Engineer: The target is cytidine deaminase from Actinomycetes, with this sequence: MPDVDWNMLRGNATQAAAGAYVPYSRFAVGAAALVDDGRVVTGCNVENVSYGLTLCAECAVVCALHSTGGGRLLALACVDGHGSVLMPCGRCRQVLLEHGGSELLIDHPVRPRRLGDLLPDAFGLDDLPRERR

The starting nanobody, numbered sequentially along its chain, is: QVQLVESGGGLVQAGGSLRLSCAASGFYLSKDNMAWYRQAPGKEREWVAAITSEEDKLRYADSVKGRFTISRDNAKNTVYLQMNSLKPEDTAVYYCNVVVRYTKEKFGLYWGQGTQVTVSA

Predicted complex (target, then binder):
Amino acid sequence: MPDVDWNMLRGNATQAAAGAYVPYSRFAVGAAALVDDGRVVTGCNVENVSYGLTLCAECAVVCALHSTGGGRLLALACVDGHGSVLMPCGRCRQVLLEHGGSELLIDHPVRPRRLGDLLPDAFGLDDLPRERR
Amino acid sequence: QVQLVESGGGLVQAGGSLRLSCAASGFYLSKDNMAWYRQAPGKEREWVAAITSEEDKLRYADSVKGRFTISRDNAKNTVYLQMNSLKPEDTAVYYCNVVVRYTKEKFGLYWGQGTQVTVSA
Repeated sequence: MPDVDWNMLRGNATQAAAGAYVPYSRFAVGAAALVDDGRVVTGCNVENVSYGLTLCAECAVVCALHSTGGGRLLALACVDGHGSVLMPCGRCRQVLLEHGGSELLIDHPVRPRRLGDLLPDAFGLDDLPRERR
Repeated sequence: QVQLVESGGGLVQAGGSLRLSCAASGFYLSKDNMAWYRQAPGKEREWVAAITSEEDKLRYADSVKGRFTISRDNAKNTVYLQMNSLKPEDTAVYYCNVVVRYTKEKFGLYWGQGTQVTVSA
């Protein structure tokens, strides 16, 4: 099994949570992910008064992945402002699927989980008509 | 059976240079991505630099851009980190890391045991 340094990812995620913009909920979230080229990329949540427009920490991680060179995510940890492990919400699980696939390892209080086990039968590229190529 | 061994650490004055080496065995560097990380006292590891297996794409953390250079020698199965213009803030144990791709969906992660770098004022 991969030797992911989960303490490192949680620590980096906790540092990222300090930058969160959360004037409404006061609930800061940070995320950190290992990239297939060995980078670590981070992000924090950014709330909007219209909650449907809130940007989650995991989305910020995906943005950081591509703005710093692209690649695929191998492992991701998400934490609150105190460093306690959080599971991604359903929307963020779908976002992460495109950038890490079903084998992306997601931090968990008990043991790491495969993203595919957290999002069974997910909509993906294979569900698009072939004429789109 | 995959092993990574770092060397080249030591004590150096600020402004100085060191070259770290990471010798690999049990796999071929030419097929796998490599990175350097560091861990300062009381902190978690942080990523420093990365080099990809193909086309040798280079990535650097903002804190080291322009001062550090990652490279590799596939014939020696070794990755290097040339560290110039060193600062006391660069003091840390430096680790190399490899991501070994077994299949499209399976990978391995391996770490070396680290080499100490100390930068004095």

Analyst: All structures and binding outcomes here are computed predictions, not measurements.

Engineer: Could R to K at position 59 and L to D at position 109 give the binder a tighter hold on the target?

Analyst: No, the predicted hold is far looser, with no reliable pose. In the parent, the best design so far, CDR2 residue R59 forms a salt bridge with target D37 and a hydrogen bond to the backbone of G69. L109 in CDR3 rests against target D3, V4 and L34. Lysine keeps the charge but has less reach, while aspartate puts a charge on a largely greasy patch. Either could be responsible.

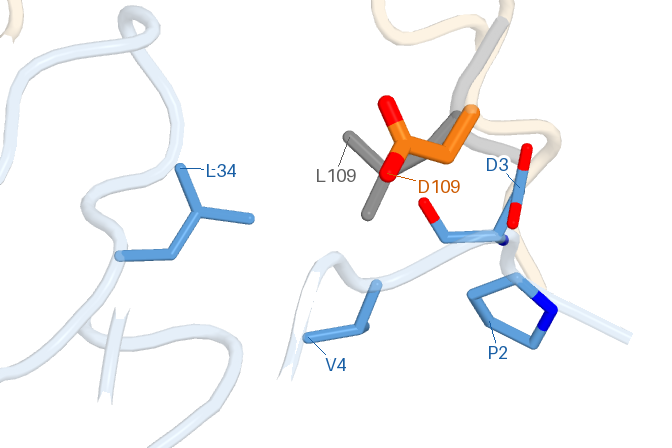
L to D at position 109, overlaid on the parent's pose near target P2, D3, V4 and L34, with the old side chain gray, the new one orange and the target blue. The close-ups each come from a single predicted structure, whose polar contacts are dashed; some don't hold up in repeat predictions, and the text doesn't count them.

Engineer: What do R to Q at position 59 and E to M at position 105 do to the strength of the complex?

Analyst: They are predicted to weaken it greatly, leaving the pose uncertain. Neutral glutamine cannot keep the salt bridge to target D37, which is a plausible cause. But the binder's E105, a CDR3 residue lying against target E103, changes too, so the effects cannot be separated.

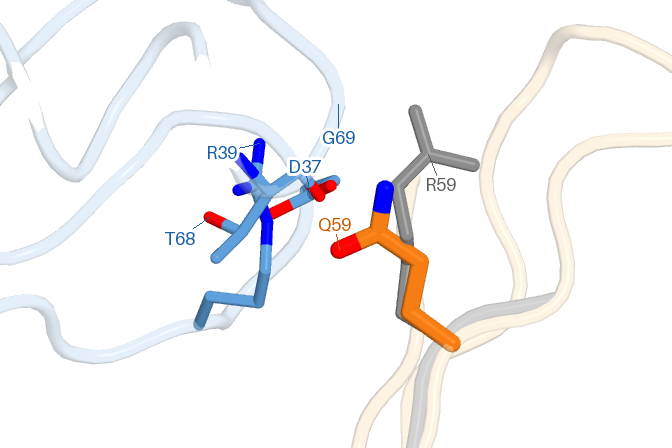
R to Q at position 59, overlaid on the parent's pose near target D37, R39, T68 and G69.

Engineer: Explain what A to I at position 50 does to binding.

Analyst: It severely impairs predicted binding, and no dependable pose emerges. The binder's A50, in CDR2, only grazes target D37. I infer that there is little room here, and that a branched hydrocarbon crowds the aspartate that pairs with binder R59.

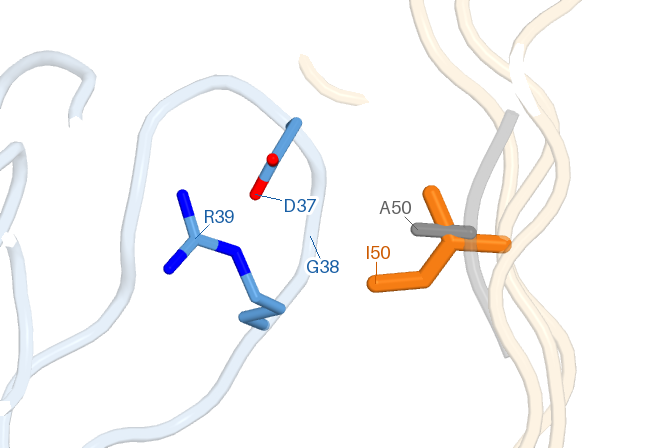
A to I at position 50, with target D37, G38 and R39.

Engineer: Could V to L at position 99 and E to G at position 105 tighten the hold?

Analyst: No, the modelled hold is much looser, without a trustworthy pose. Both sit in CDR3, where V99 touches target L74 and E105 touches target E103. Leucine stays hydrophobic but branches farther from the backbone, while glycine removes a side chain and can make the loop floppier. Either the new shape or the flexibility might hurt.

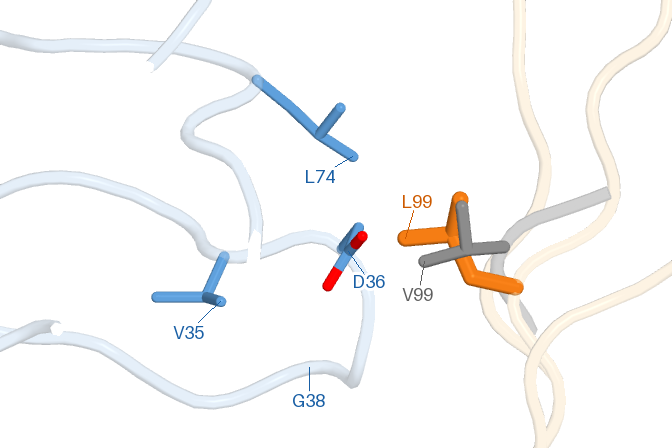
V to L at position 99, with target V35, D36, G38 and L74.

Engineer: What do A to L at position 50 and F to W at position 107 do to the strength of the complex?

Analyst: They weaken it sharply in the prediction, and the binder finds no clear placement. The parent's F107, in CDR3, lies against target P2 and L74, where tryptophan may be too broad. However, leucine at 50 could cause the same crowding near target D37 suspected for isoleucine, so this says little about tryptophan itself.

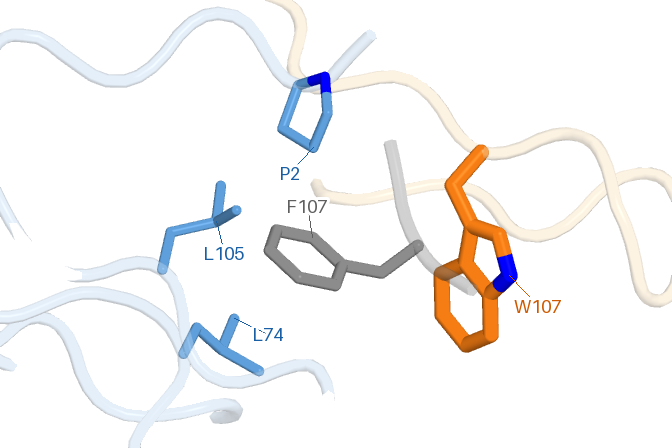
F to W at position 107, overlaid on the parent's pose near target P2, L74 and L105.

Engineer: Explain what T to H at position 52 and F to K at position 107 do to binding.

Analyst: They badly impair computed binding, with no convincing pose. The binder's T52, in CDR2, just brushes target D37, and histidine adds bulk there. Lysine at 107 trades the ring against target P2 and L74 for a flexible, charged chain. That looks like a poor match for nonpolar partners, although histidine may contribute.

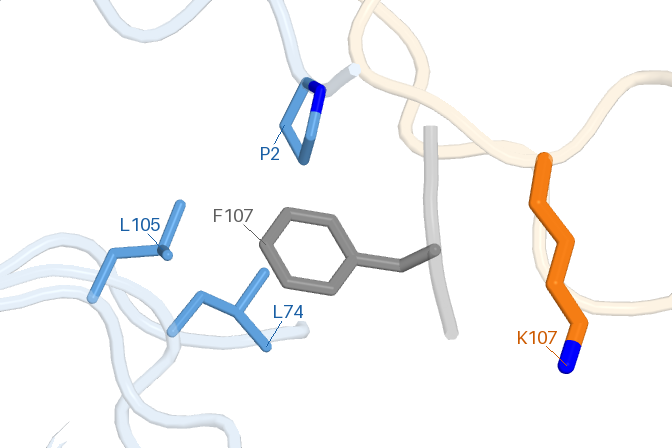
F to K at position 107, overlaid on the parent's pose near target P2, L74 and L105.

Engineer: Could F to Y at position 107 and G to E at position 108 give a tighter hold?

Analyst: Yes, the predicted hold is tighter, and this candidate becomes the parent. Y107 keeps the ring against target P2 and L74 and adds a hydrogen bond to the L74 backbone. Position 108 goes from no steady contact to lightly touching target M1, P2 and D3, while binder W111 loses its hydrogen bond to the D3 backbone. Tyrosine's new bond is an attractive explanation, but replacing glycine may also steady the loop.

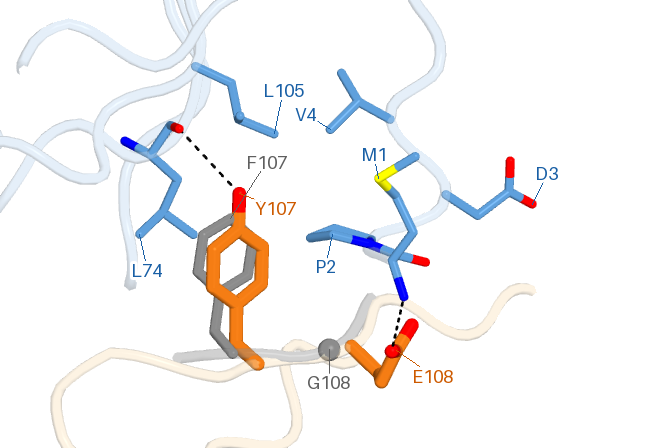
F to Y at position 107 and G to E at position 108, with target M1, P2, D3 and L74.

Engineer: What do Y to F at position 107 and L to F at position 109 do to the strength of the complex?

Analyst: They are expected to weaken it substantially. F107 loses the hydrogen bond to target L74 and the contact with P2, lying instead against L74 and L105. F109 retains target D3, V4 and L34 and also reaches L74, while binder E44 loses touch with target N7. The larger ring at 109 may displace its neighbour, or the missing hydroxyl may matter. Extra hydrophobic contact evidently does not guarantee a better fit.

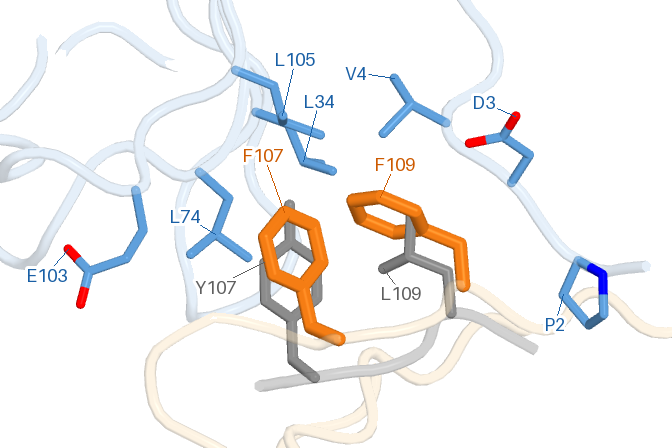
Y to F at position 107 and L to F at position 109, with target P2, V4, L34, L74 and L105.

Engineer: Explain what A to V at position 35 and R to I at position 101 do to binding.

Analyst: They strongly impair predicted binding, and the pose becomes unreliable. The binder's A35, in CDR1, sits against target G38. Glycine has no side chain, so the surfaces can approach closely and valine may hold them apart. R101 in CDR3 only skims target D36 and L74, and the effect of isoleucine there is not isolated.

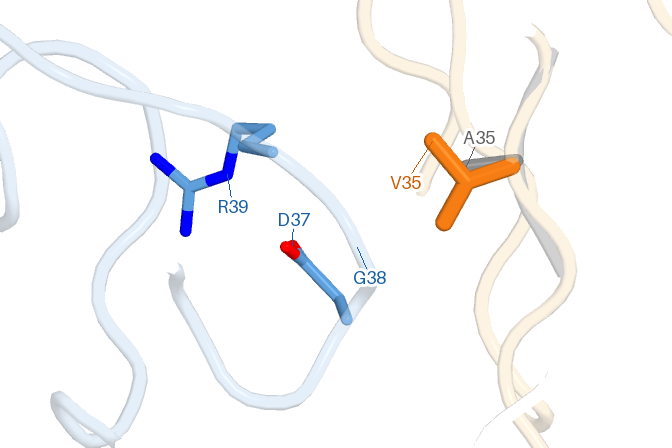
A to V at position 35, overlaid on the parent's pose near target D37, G38 and R39.

Engineer: Could M to Y at position 34 and A to L at position 35 tighten the hold?

Analyst: No, the computed hold is far looser, and the binder shifts. Its position 34 loses a faint contact with target D37, while L35 meets D37 instead of G38. Binder W47, A50 and R59 gain packing around these two target residues, but N33 loses its packing against D37. Framework Y37 loses both target M8 and its hydrogen bond to the G38 backbone. This again suggests that 35 should stay small, though tyrosine at 34 could also disturb the fold.

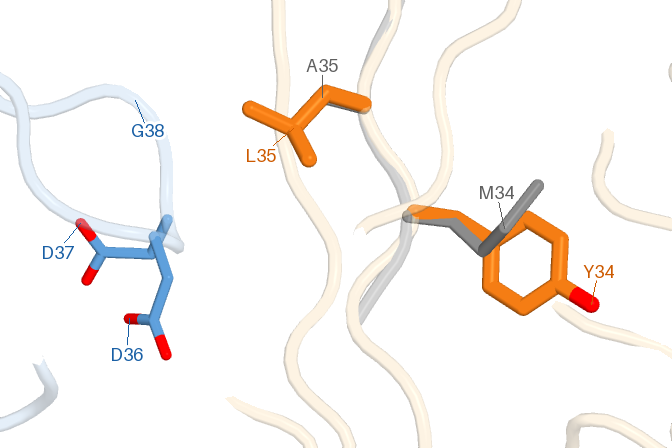
M to Y at position 34 and A to L at position 35, with the old binder overlaid on the new pose near target D36, D37 and G38.

Engineer: What do E to I at position 105 and L to T at position 109 do to the strength of the complex?

Analyst: They weaken it greatly in the model, with no well-defined pose. Threonine is shorter and more polar than leucine, so it may cover target V4 and L34 poorly. Isoleucine also replaces the binder's polar side chain beside target E103, and may share the blame.

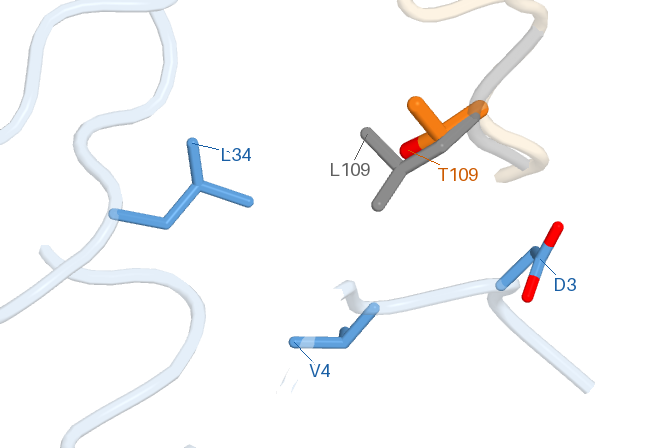
L to T at position 109, overlaid on the parent's pose near target D3, V4 and L34.

Engineer: Explain what L to K at position 109 does to binding.

Analyst: It severely impairs predicted binding, leaving no credible pose. Target D3 and D5 might seem to invite a positive charge, but the parent's leucine also covers nonpolar V4 and L34. This replacement comes alone, so it is more direct evidence that the site prefers a hydrophobic side chain. The phenylalanine candidate suggests that size may matter too.

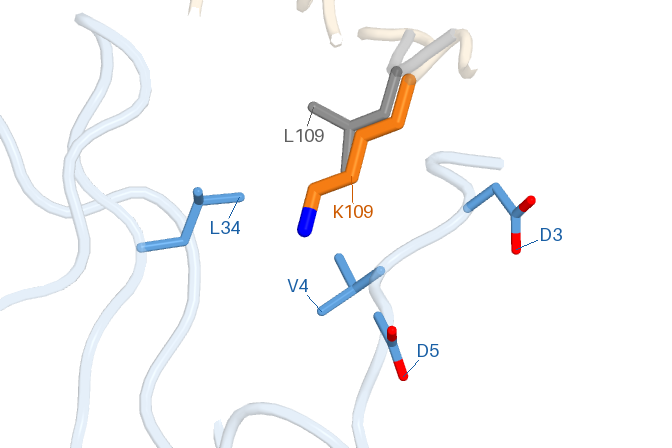
L to K at position 109, overlaid on the parent's pose near target D3, V4, D5 and L34.

Engineer: Could R to L at position 101 and L to F at position 109 give a tighter hold?

Analyst: No, the expected hold is much looser, and the placement is uncertain. Leucine at 101 removes a positive charge near target D36, and phenylalanine adds bulk against target V4 and L34. Both candidates with F109 fare poorly, hinting that the ring is too large, but each carries another replacement.

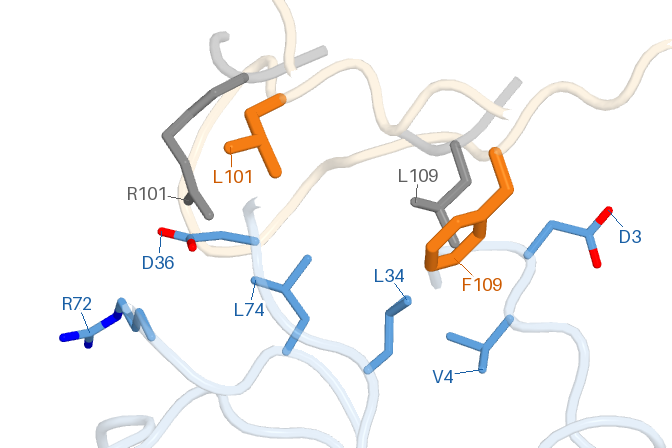
R to L at position 101 and L to F at position 109, with target V4, L34, D36 and L74.

Engineer: What does K to G at position 104 do to the strength of the complex?

Analyst: Nothing notable is predicted, so the parent stays. The binder's K104, in CDR3, has only a glancing contact with target R72, and glycine has no steady one. Elsewhere, binder L109 gains contact with target P2, and W111 recovers its hydrogen bond to the D3 backbone. The lysine side chain seems to contribute little.

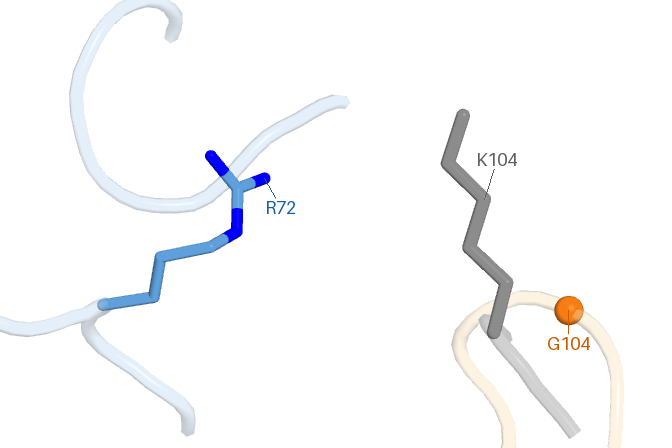
K to G at position 104, with target R72.

Engineer: Explain what V to I at position 99 and R to F at position 101 do to binding.

Analyst: They enhance predicted binding, and both pass into the new parent. I99 keeps target L74 and extends to L34, which binder L109 now gives up. F101 settles against target D36 and L74, where arginine only skimmed them. Isoleucine preserves valine's branching near the backbone, unlike the earlier leucine, and a flat ring may fit at 101 better than isoleucine or leucine. Those earlier replacements were also paired, so neither residue earns the credit alone.

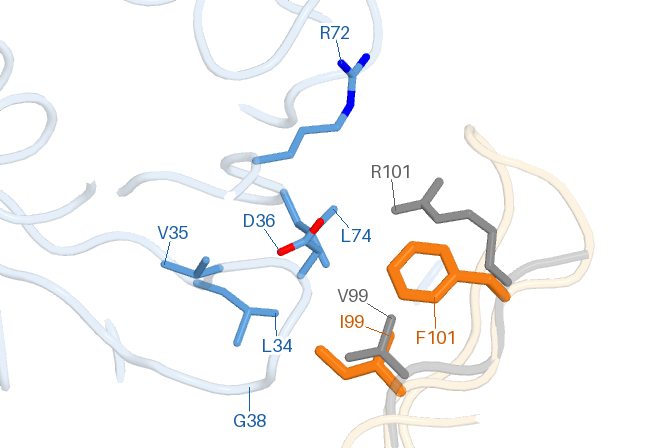
V to I at position 99 and R to F at position 101, with target L34, D36, G38 and L74.

Engineer: Could D to N at position 32 tighten the hold?

Analyst: Yes, the predicted hold is tighter, and the replacement is kept. This CDR1 position has no steady target contact before or after, so contacts do not explain the gain. Removing a negative charge might ease longer-range repulsion from target D36 and D37, but that is conjecture.

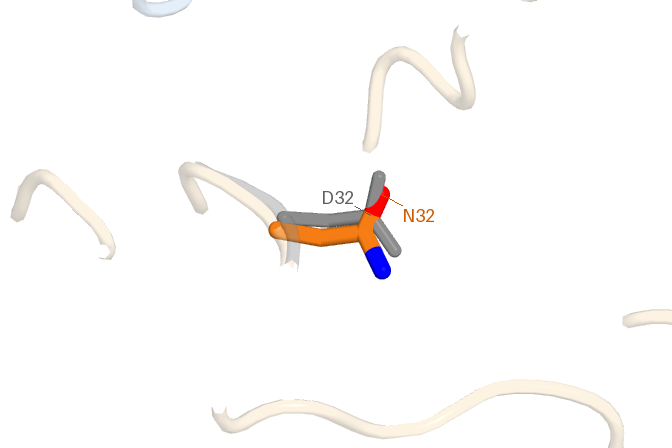
D to N at position 32, with no target residue close enough to be drawn.

Engineer: Which design comes out best overall?

Analyst: That last candidate, which carries N32, I99, F101, Y107 and E108. It is predicted to bind far better than the starting design, with a confidently modelled interface. Its sequence is: QVQLVESGGGLVQAGGSLRLSCAASGFYLSKNNMAWYRQAPGKEREWVAAITSEEDKLRYADSVKGRFTISRDNAKNTVYLQMNSLKPEDTAVYYCNVIVFYTKEKYELYWGQGTQVTVSA

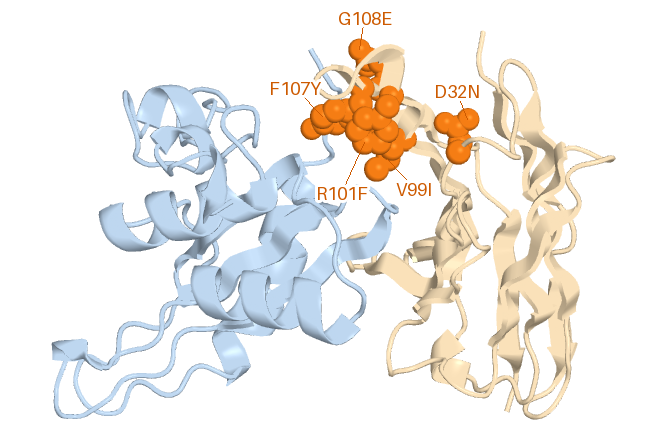
The final complex, with the target pale blue, the binder pale orange and the side chains that differ from the start as orange spheres.

Engineer: What does this target want from a binder?

Analyst: The predictions favor a hydrophobic CDR3 cluster around target L74. That means isoleucine at 99, also reaching target L34, phenylalanine at 101, and tyrosine at 107 bonding to the L74 backbone. Leucine at 109 covers target V4.

Around target D36 to G38, they favor a close fit, with alanine at binder positions 35 and 50, N33 bonding to the D36 backbone, and R59 pairing with D37. The unchanged framework supplies the rest: Y37 and W47 lie against target V40, Y37 bonds to the G38 backbone, E44 and R45 lie against M8, and R45 forms a salt bridge with D5. Asparagine is favored over aspartate at 32, while 104 tolerates glycine.

The clearest things to avoid are bulk at 50 and lysine at 109. Paired replacements also caution against enlarging 35, giving up R59 or E105, and putting a charge at 107 or a polar or aromatic side chain at 109.